The surface this nanobody covered on its target, a DUF3558 domain-containing protein from Nonomuraea, was built around two strands and the tight turn between them, with part of a neighbouring strand and flanking helices completing the site.

Target sequence: MRRLAPAILTLALAACGAGPPAVDAGGPTGGPTGAPPGPSPSPAPIGPSMSCGSVPVTITYVPEGLSRGPRFGRIKSLTRPLEVHGLSWRGAGEELRVGVVCGVHSAERFATLVTRSSLVAHHGKPALHWRTRGDVRNFMWLERPGTAVYVAATPGLARELAEIADGVTP

Starting nanobody: EVQLVESGGGLVQPGGSLTLSCAASGSTSGISIMAWYRQAPGKKRELVAGITSGLIAFYMDSVKGRFTISRDNAKNSVYLQMNSLRAEDTAVYYCAARKGYDWDLVYWGQGTLVTVSS

A model of the two together, with the target as the first chain:
């Protein structure tokens, strides 16, 4: 089982800074309950979360053999400085980074954030993929106006990248 | 392998309209994004518009408000409606597609020429 440990590792990421939150008028979720999906919840382990000042995203999957590493607040690949809130995990010479990038409110502004990137999609949302030094795989998608989600993995974790990205839930 | 075939290019007067089409065939499952690029003589190929499998469309600033991208999932086709055309829109227009997380692989069409001229 490759699930995160229980809430003991909840590192509350309190601050995304001053991004305007009001643009996300995401429609009602359709059901009468605002509660999350699925069968009656046993409390699932809640992984770490992070936000750009509104609804957080939650990390629900980290590969086995990694332990928490330092936070990060910058992604060098971005064409302009943006507010970043990130967490890292390390083990056996590998590193995983997951973060949010704030202040990107449209798909066209998002699509040009990284030079020499590939334009793709993640669950129908605009996404960018690029490689950096040491063949680190970088993947970012525009989760909603104002919040992009970033995942990066060293080569030994590259096969895990899709599952890690699918495990970052809004 | 995906094959992309563009059509609909031609000669049009300034202020006119044209619709480009791109039909995808072959192993089309998993196409996550389709996009239009253009290349004017002596210039680099540039993004014009894109549309994700979730139907999120986006546009380069120079075409926003004049061009509309749309996607017909039943026909595996993407369209570019080009209105209020200008001389600077003259270029070869290329359709591109990418699949899921296999991001080193891009599929290109052959290109279709659009000429905006009196």
């Amino acid at each position: 089982m490759r699930r995160l440990a229980p809430a003991i590792l909840t590192l509350a990421l309190a601050a995304c800074g001053a991004g305007p939150p009001a643009v996300d008028a995401g429609g009602p979720t359709g059901g009468p309950t605002g509660a999350p999906p699925g069968p009656s919840p046993s409390p699932a382990p809640i992984g770490p979360s992070m936000s750009c000042g509104s609804v957080p995203v939650t990390i629900t999957y980290v590969p086995e053999g990694l332990s928490r590493g330092p936070r990060f607040g910058r992604i060098k690949s971005l064409t302009r400085p943006l507010e970043v809130h990130g967490l890292s995990w390390r083990g056996a010479g590998e590193e995983l980074r997951v973060g949010v990038v704030c202040g990107v409110h449209s798909a066209e502004r998002f699509a040009t954030l990284v030079t020499r990137s590939s334009l793709v999609a993640h669950h129908g949302k605009p996404a960018l993929h690029w490689r950096t030094r040491g063949d680190v795989r970088n993947f970012m998608w525009l989760e909603r106006p104002g919040t992009a989600v970033y995942v990066a993995a060293t080569p030994g974790l590259a096969r895990e990248l899709a599952e890690i990205a699918d495990g970052v839930t809004p | 392998e995906v094959q992309l075939v563009e059509s609909g290019g031609g000669l049009v007067q300034p202020g006119g309209s044209l619709t480009l089409s791109c039909a995808a065939s072959g192993s089309t499952s998993g196409i996550s994004i389709m996009a239009w690029y253009r290349q004017a003589p002596g210039k680099k190929r540039e993004l014009v518009a894109g549309i994700t499998s979730g139907l999120i469309a986006f546009y380069m600033d120079s075409v926003k408000g004049r061009f509309t991208i749309s996607r017909d999932n039943a026909k595996n086709s993407v369209y570019l409606q080009m209105n209020s055309l200008r001389a600077e829109d003259t270029a070869v227009y290329y359709c591109a597609a990418r699949k899921g997380y296999d991001w080193d692989l891009v599929y290109w069409g052959q290109g279709t020429l659009v000429t905006v001229s009196s």

All structures and outcomes here were computed, and none was checked by experiment. Residues are numbered sequentially along each chain, without an antibody scheme. Each trial was compared with the parent, meaning the best design up to that point.

The first trial changed the binder's threonine 52 to alanine. This CDR2 threonine lay against target Ala121, Gly124 and Pro126 and hydrogen-bonded to the Gly124 backbone. Computed binding went down sharply. No reliable complex emerged, probably because alanine could neither bond to the turn nor fill the space beside it.

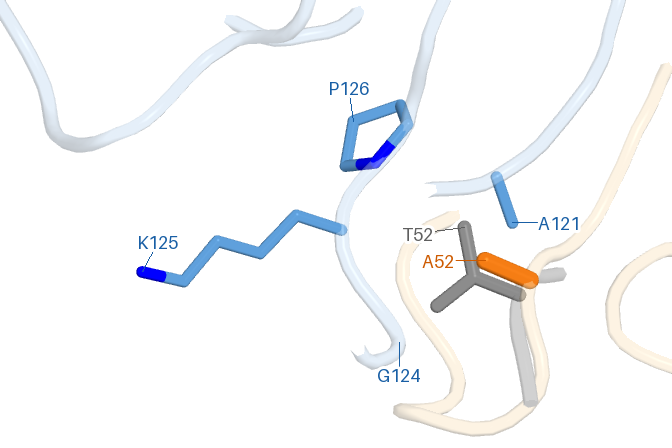
Threonine 52 to alanine beside target Ala121, Gly124 and Pro126, with the old side chain gray, the new one orange and target residues blue. In every panel, a dashed line is a polar contact in that particular model; the discussion ignores those that don't recur across predictions.

In CDR3, arginine 98 to asparagine replaced a side chain resting on target Ser118 and Val120. This was predicted to be neutral. Asn98 still reached Val120, which may have sufficed, although binder Tyr101 lost its hydrogen bond to target Asp166. The parent kept arginine.

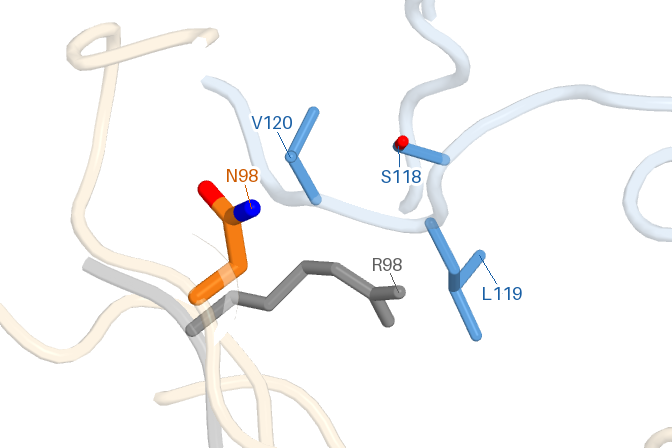
Arginine 98 to asparagine, with target Ser118, Leu119 and Val120.

Arginine 98 to tyrosine put a ring at the same contact with Ser118 and Val120. The variant was a far poorer predicted binder and could not be placed confidently. A rigid aromatic group may have fitted badly against this strand.

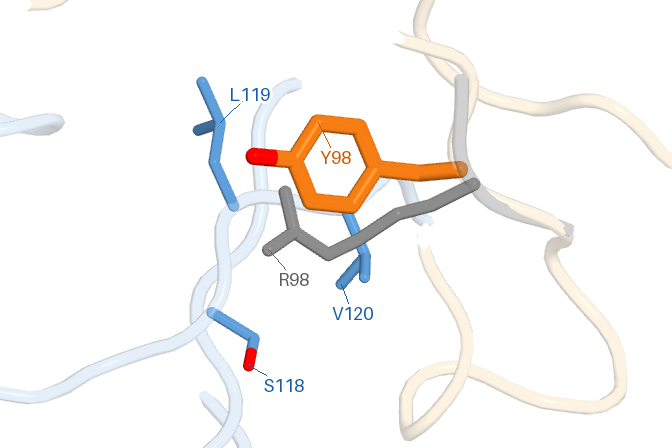
Arginine 98 to tyrosine, overlaid on the parent's pose by target Ser118 and Val120.

Glycine 54 to histidine added a side chain where CDR2 only grazed target Gly124. Computed binding hardly moved, and the parent stood. His54 leaned on Gly124 and binder Asp104 gained a salt bridge to target Arg137, but binder Ser32 and Thr52 stopped packing against Ala121, so gains and losses plausibly cancelled.

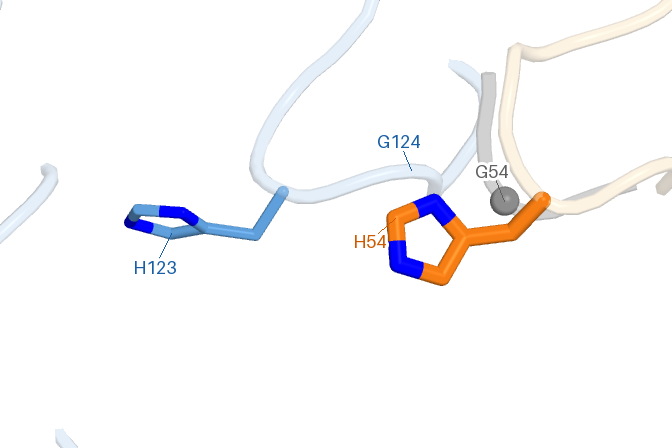
Glycine 54 to histidine, next to target His123 and Gly124.

Aspartate 104 to glutamine removed the CDR3 charge that paired with target Arg131. The replacement was predicted to be severely damaging, leaving no dependable pose. A neutral amide cannot form that salt bridge, which suggested the pairing helped anchor the loop.

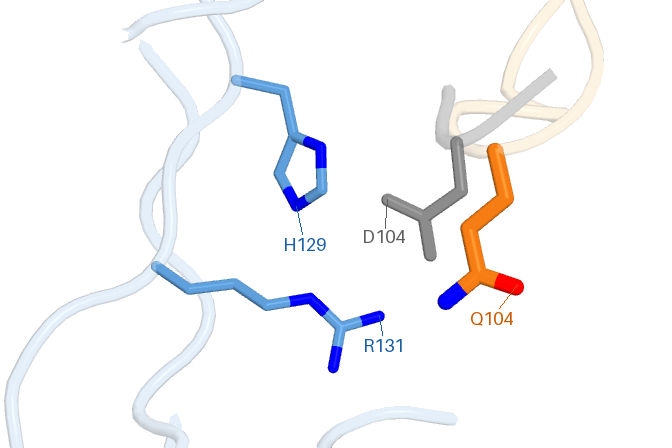
Aspartate 104 to glutamine, with target His129 and Arg131.

Tyrosine 59 to asparagine altered a CDR2 residue that just brushed target Glu108. Computed binding went up, and this design became the parent. Asn59 was similarly peripheral, so its contacts did not explain the gain.

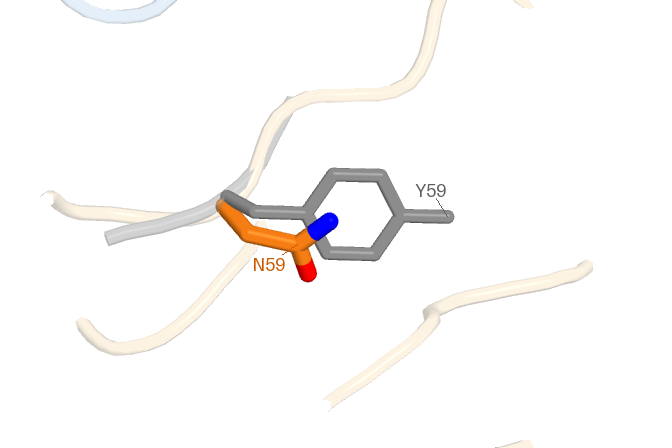
Tyrosine 59 to asparagine, with no target residue near enough to draw.

The next trial combined arginine 98 to tryptophan with tryptophan 103 to tyrosine. In this parent, Arg98 hydrogen-bonded to target Ser118 and touched Val120, while Trp103 sat among target His129, Asn138, Phe139 and Leu161. The pair was predicted to be strongly deleterious and gave no trustworthy complex. The earlier tyrosine result cast suspicion on a ring at 98, but the two effects could not be separated.

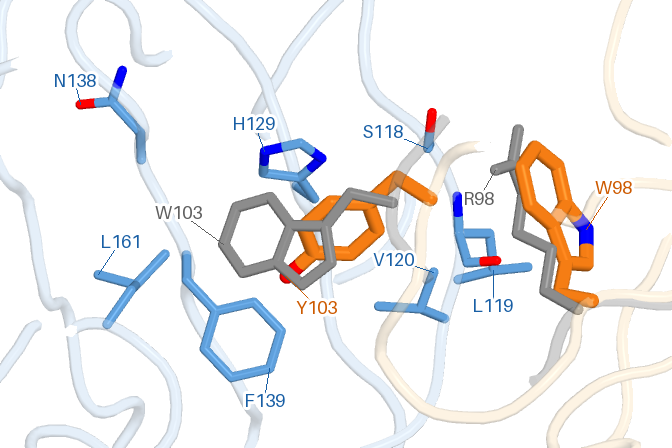
Arginine 98 to tryptophan and tryptophan 103 to tyrosine, with target Ser118, Val120, His129 and Phe139.

Phenylalanine 58 to tyrosine added a hydroxyl to a CDR2 ring lodged between target Leu119 and the helix bearing Ala107, Glu108 and Ala111. It made a poorer predicted binder. Tyr58 kept those neighbours and added Pro126, but packing was lost between binder Ser32 and target Ala121, and between binder Arg98 and target Val120. Accommodating the hydroxyl may have shifted the nanobody.

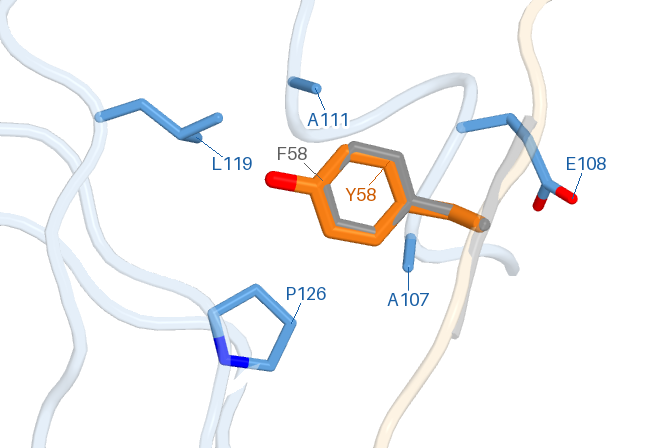
Phenylalanine 58 to tyrosine, among target Ala107, Glu108, Ala111, Leu119 and Pro126.

Glycine 100 to lysine lengthened a CDR3 residue that scarcely met target Val120 and Ala121. It was predicted to be tolerated, without benefit, and was not retained. Lys100 hydrogen-bonded to target His122 while binder Tyr101 lost its bond to Asp166, apparently an even trade.

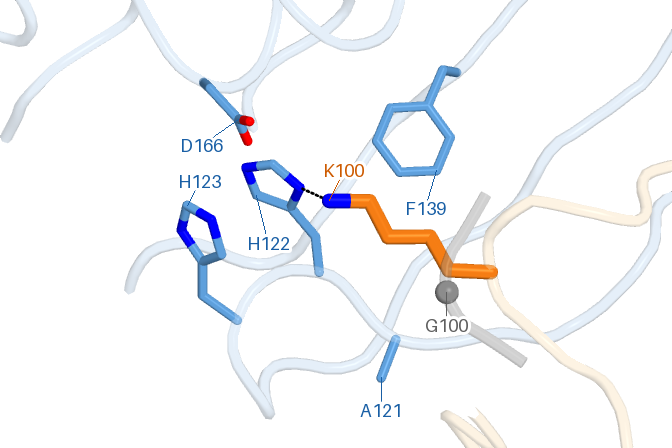
Glycine 100 to lysine, near target Ala121, His122 and Asp166.

Glycine 54 to arginine revisited the glancing contact with target Gly124. Computed binding stayed level, so glycine remained. Arg54 lay on Gly124 and bonded to the target's His123 backbone. As with histidine, binder Asp104 picked up Arg137 while Ser32 and Thr52 gave up their packing on Ala121, suggesting the same compensation.

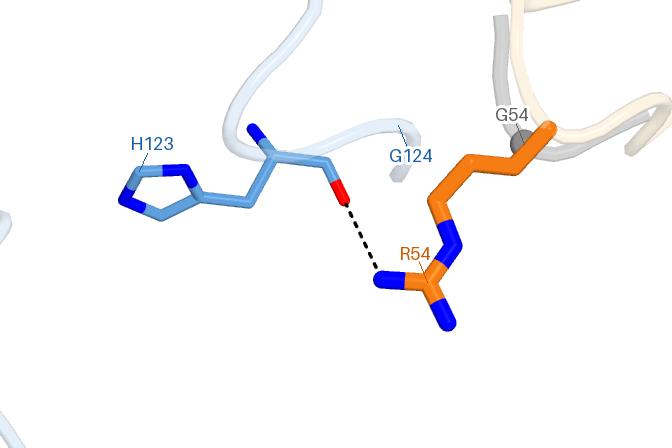
Glycine 54 to arginine, beside target His123 and Gly124.

Arginine 98 to lysine conserved the charge of the residue that bonded to target Ser118 and rested on Val120. The predicted effect was neutral, and the parent was unchanged. Lys98 lost the hydrogen bond but touched Val120 and His129, so that bond appeared dispensable.

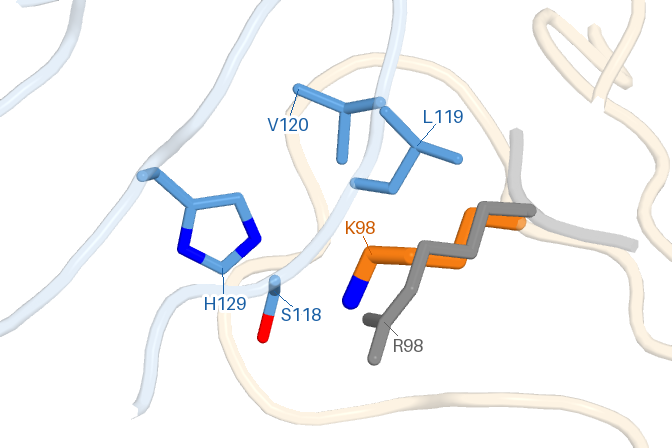
Arginine 98 to lysine, with target Ser118, Val120 and His129.

Arginine 98 to leucine offered the same target residues, Ser118 and Val120, a purely hydrocarbon side chain. Computed binding fell steeply, and no pose was convincing. Since asparagine and lysine had been tolerated, the position seemed to need a polar, nonaromatic residue more than a positive charge.

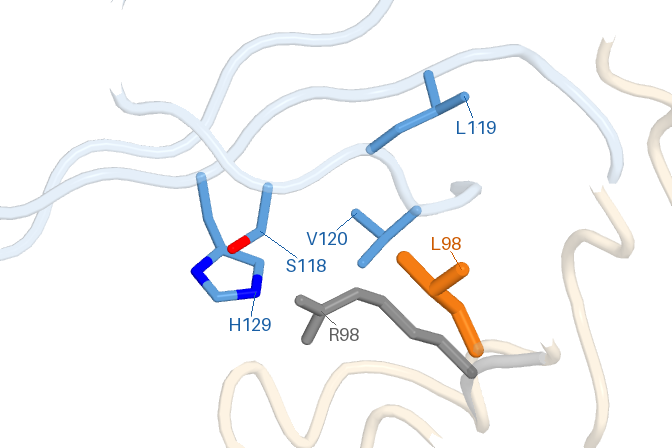
Arginine 98 to leucine, overlaid on the parent's pose near target Ser118, Val120 and His129.

Serine 32 to valine came together with tyrosine 101 to arginine. Ser32, in CDR1, touched target Ala121, while Tyr101 hydrogen-bonded to target His122 and Asp166 and lay against Phe139 and Ala162. The result was a much poorer predicted binder whose placement was uncertain. Losing the ring or crowding Ala121 could each have been responsible, and neither replacement was tried alone.

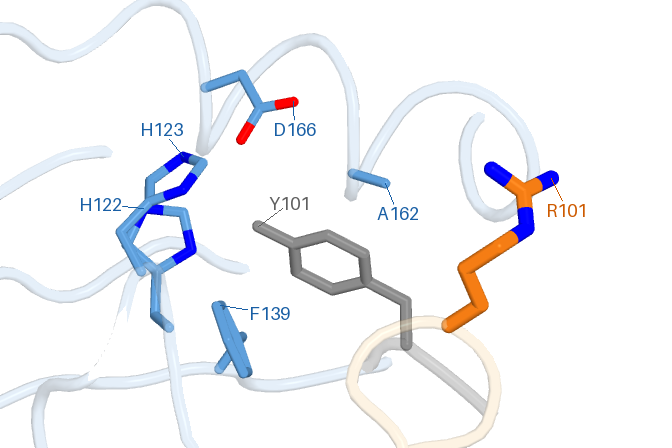
Tyrosine 101 to arginine, overlaid on the parent's pose among target His122, Phe139, Ala162 and Asp166.

Tryptophan 103 to phenylalanine shrank the ring that met target His129, Asn138, Phe139 and Leu161. Predicted binding was about the same, and tryptophan stayed. Phe103 exchanged Asn138 for Val120 and held the rest, though binder Ser32 lost its packing on Ala121 and Tyr101 its bond to Asp166. A smaller aromatic apparently covered this patch adequately.

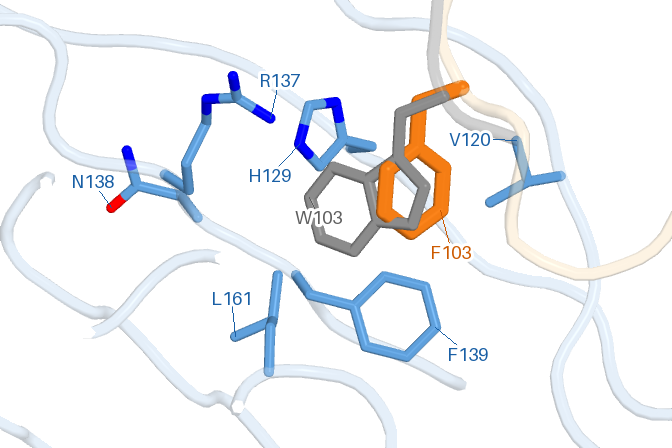
Tryptophan 103 to phenylalanine, with target Val120, His129, Phe139 and Leu161.

Isoleucine 56 to leucine moved the branch point of a CDR2 side chain lying on target Lys125 and Pro126. This was predicted to be neutral and was not carried forward. Leu56 kept only Pro126, presumably the more useful hydrophobic contact.

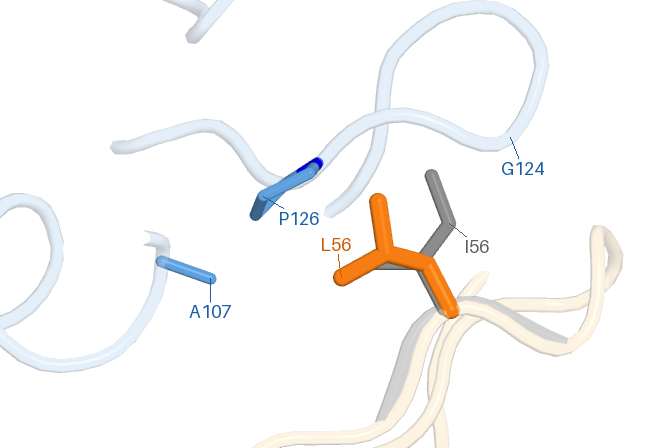
Isoleucine 56 to leucine near target Gly124 and Pro126, with the parent overlaid on the variant's pose.

Serine 53 to aspartate placed a charge on a CDR2 residue in marginal contact with target Gly124. The replacement was predicted to be beneficial and entered the parent. Asp53 merely skimmed Ala121 and Gly124, leaving no clear structural reason for the improvement.

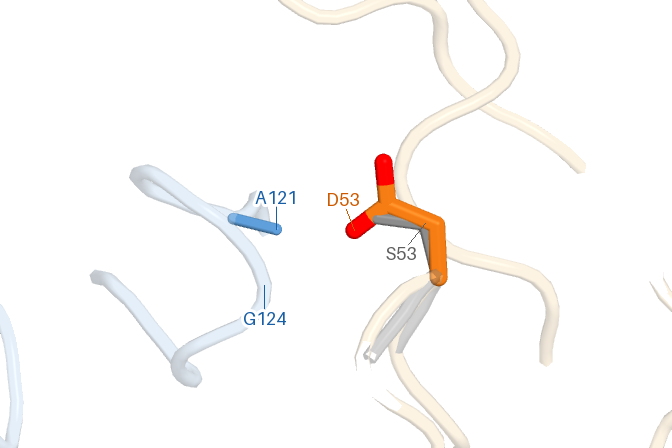
Serine 53 to aspartate, beside target Ala121 and Gly124.

Glycine 100 to lysine was then paired with valine 106 to histidine. Neither CDR3 residue touched the target consistently in this parent. Computed binding went up, and both were kept. Lys100 lay against target His122 and hydrogen-bonded to it, while His106 grazed Ser118. Binder Ser32 regained its starting hydrogen bond to the Ala121 backbone, and framework Met60 met target Glu108, although binder Asp61 also brought a like charge near that glutamate. Lys100 alone had been neutral in an earlier parent, so the gain could have come from His106, from the pair, or from their combination with Asp53.

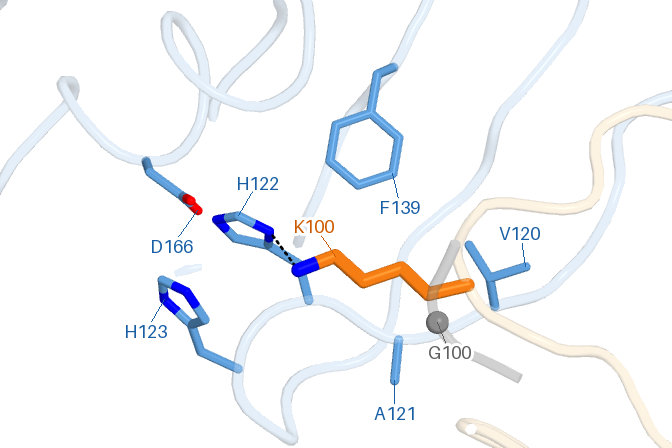
Glycine 100 to lysine, with target Val120, Ala121, His122 and His123.

That design was the best overall and a far better predicted binder than the start, with a confidently modelled interface. It carried tyrosine 59 to asparagine, serine 53 to aspartate, glycine 100 to lysine and valine 106 to histidine.

Final nanobody: EVQLVESGGGLVQPGGSLTLSCAASGSTSGISIMAWYRQAPGKKRELVAGITDGLIAFNMDSVKGRFTISRDNAKNSVYLQMNSLRAEDTAVYYCAARKKYDWDLHYWGQGTLVTVSS

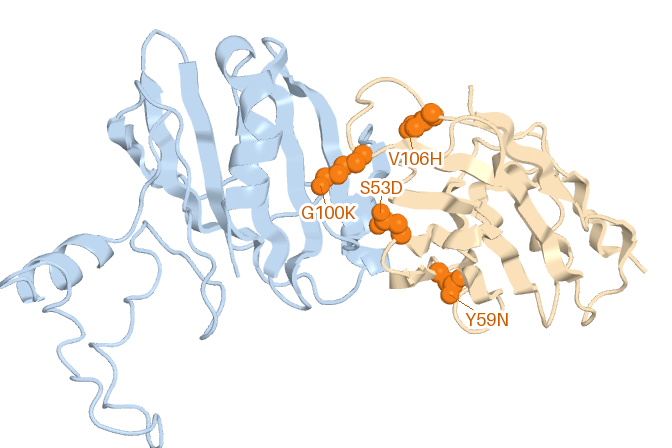
The final complex, with the target pale blue, the binder pale orange and side chains that differ from the start as orange spheres.

Overall, the predictions favored a binder that held the target's turn with Thr52, set the nonpolar ring of Phe58 between the helix and Leu119, and paired Asp104 with target Arg131. They favored a polar, nonaromatic residue at binder position 98 over Val120, and accepted tryptophan or phenylalanine at 103 against His129 and Leu161, and isoleucine or leucine at 56 on Pro126. Binder Ile33 and Leu47 covered target Leu119 and binder Lys64 paired with Glu108, but these were never varied. Keeping Ser32 and Tyr101 looked prudent, although they were only replaced together and Tyr101 ended up packing on Ala162 alone.

The replacements to avoid, by prediction, were alanine at 52, tyrosine at 58, glutamine at 104, and leucine or an aromatic ring at 98. Extra contacts from position 54 brought no net benefit. The computed gains came from leaving the central contacts in place and changing residues that had hardly touched the target, giving Asp53, Asn59 and the pair of Lys100 and His106.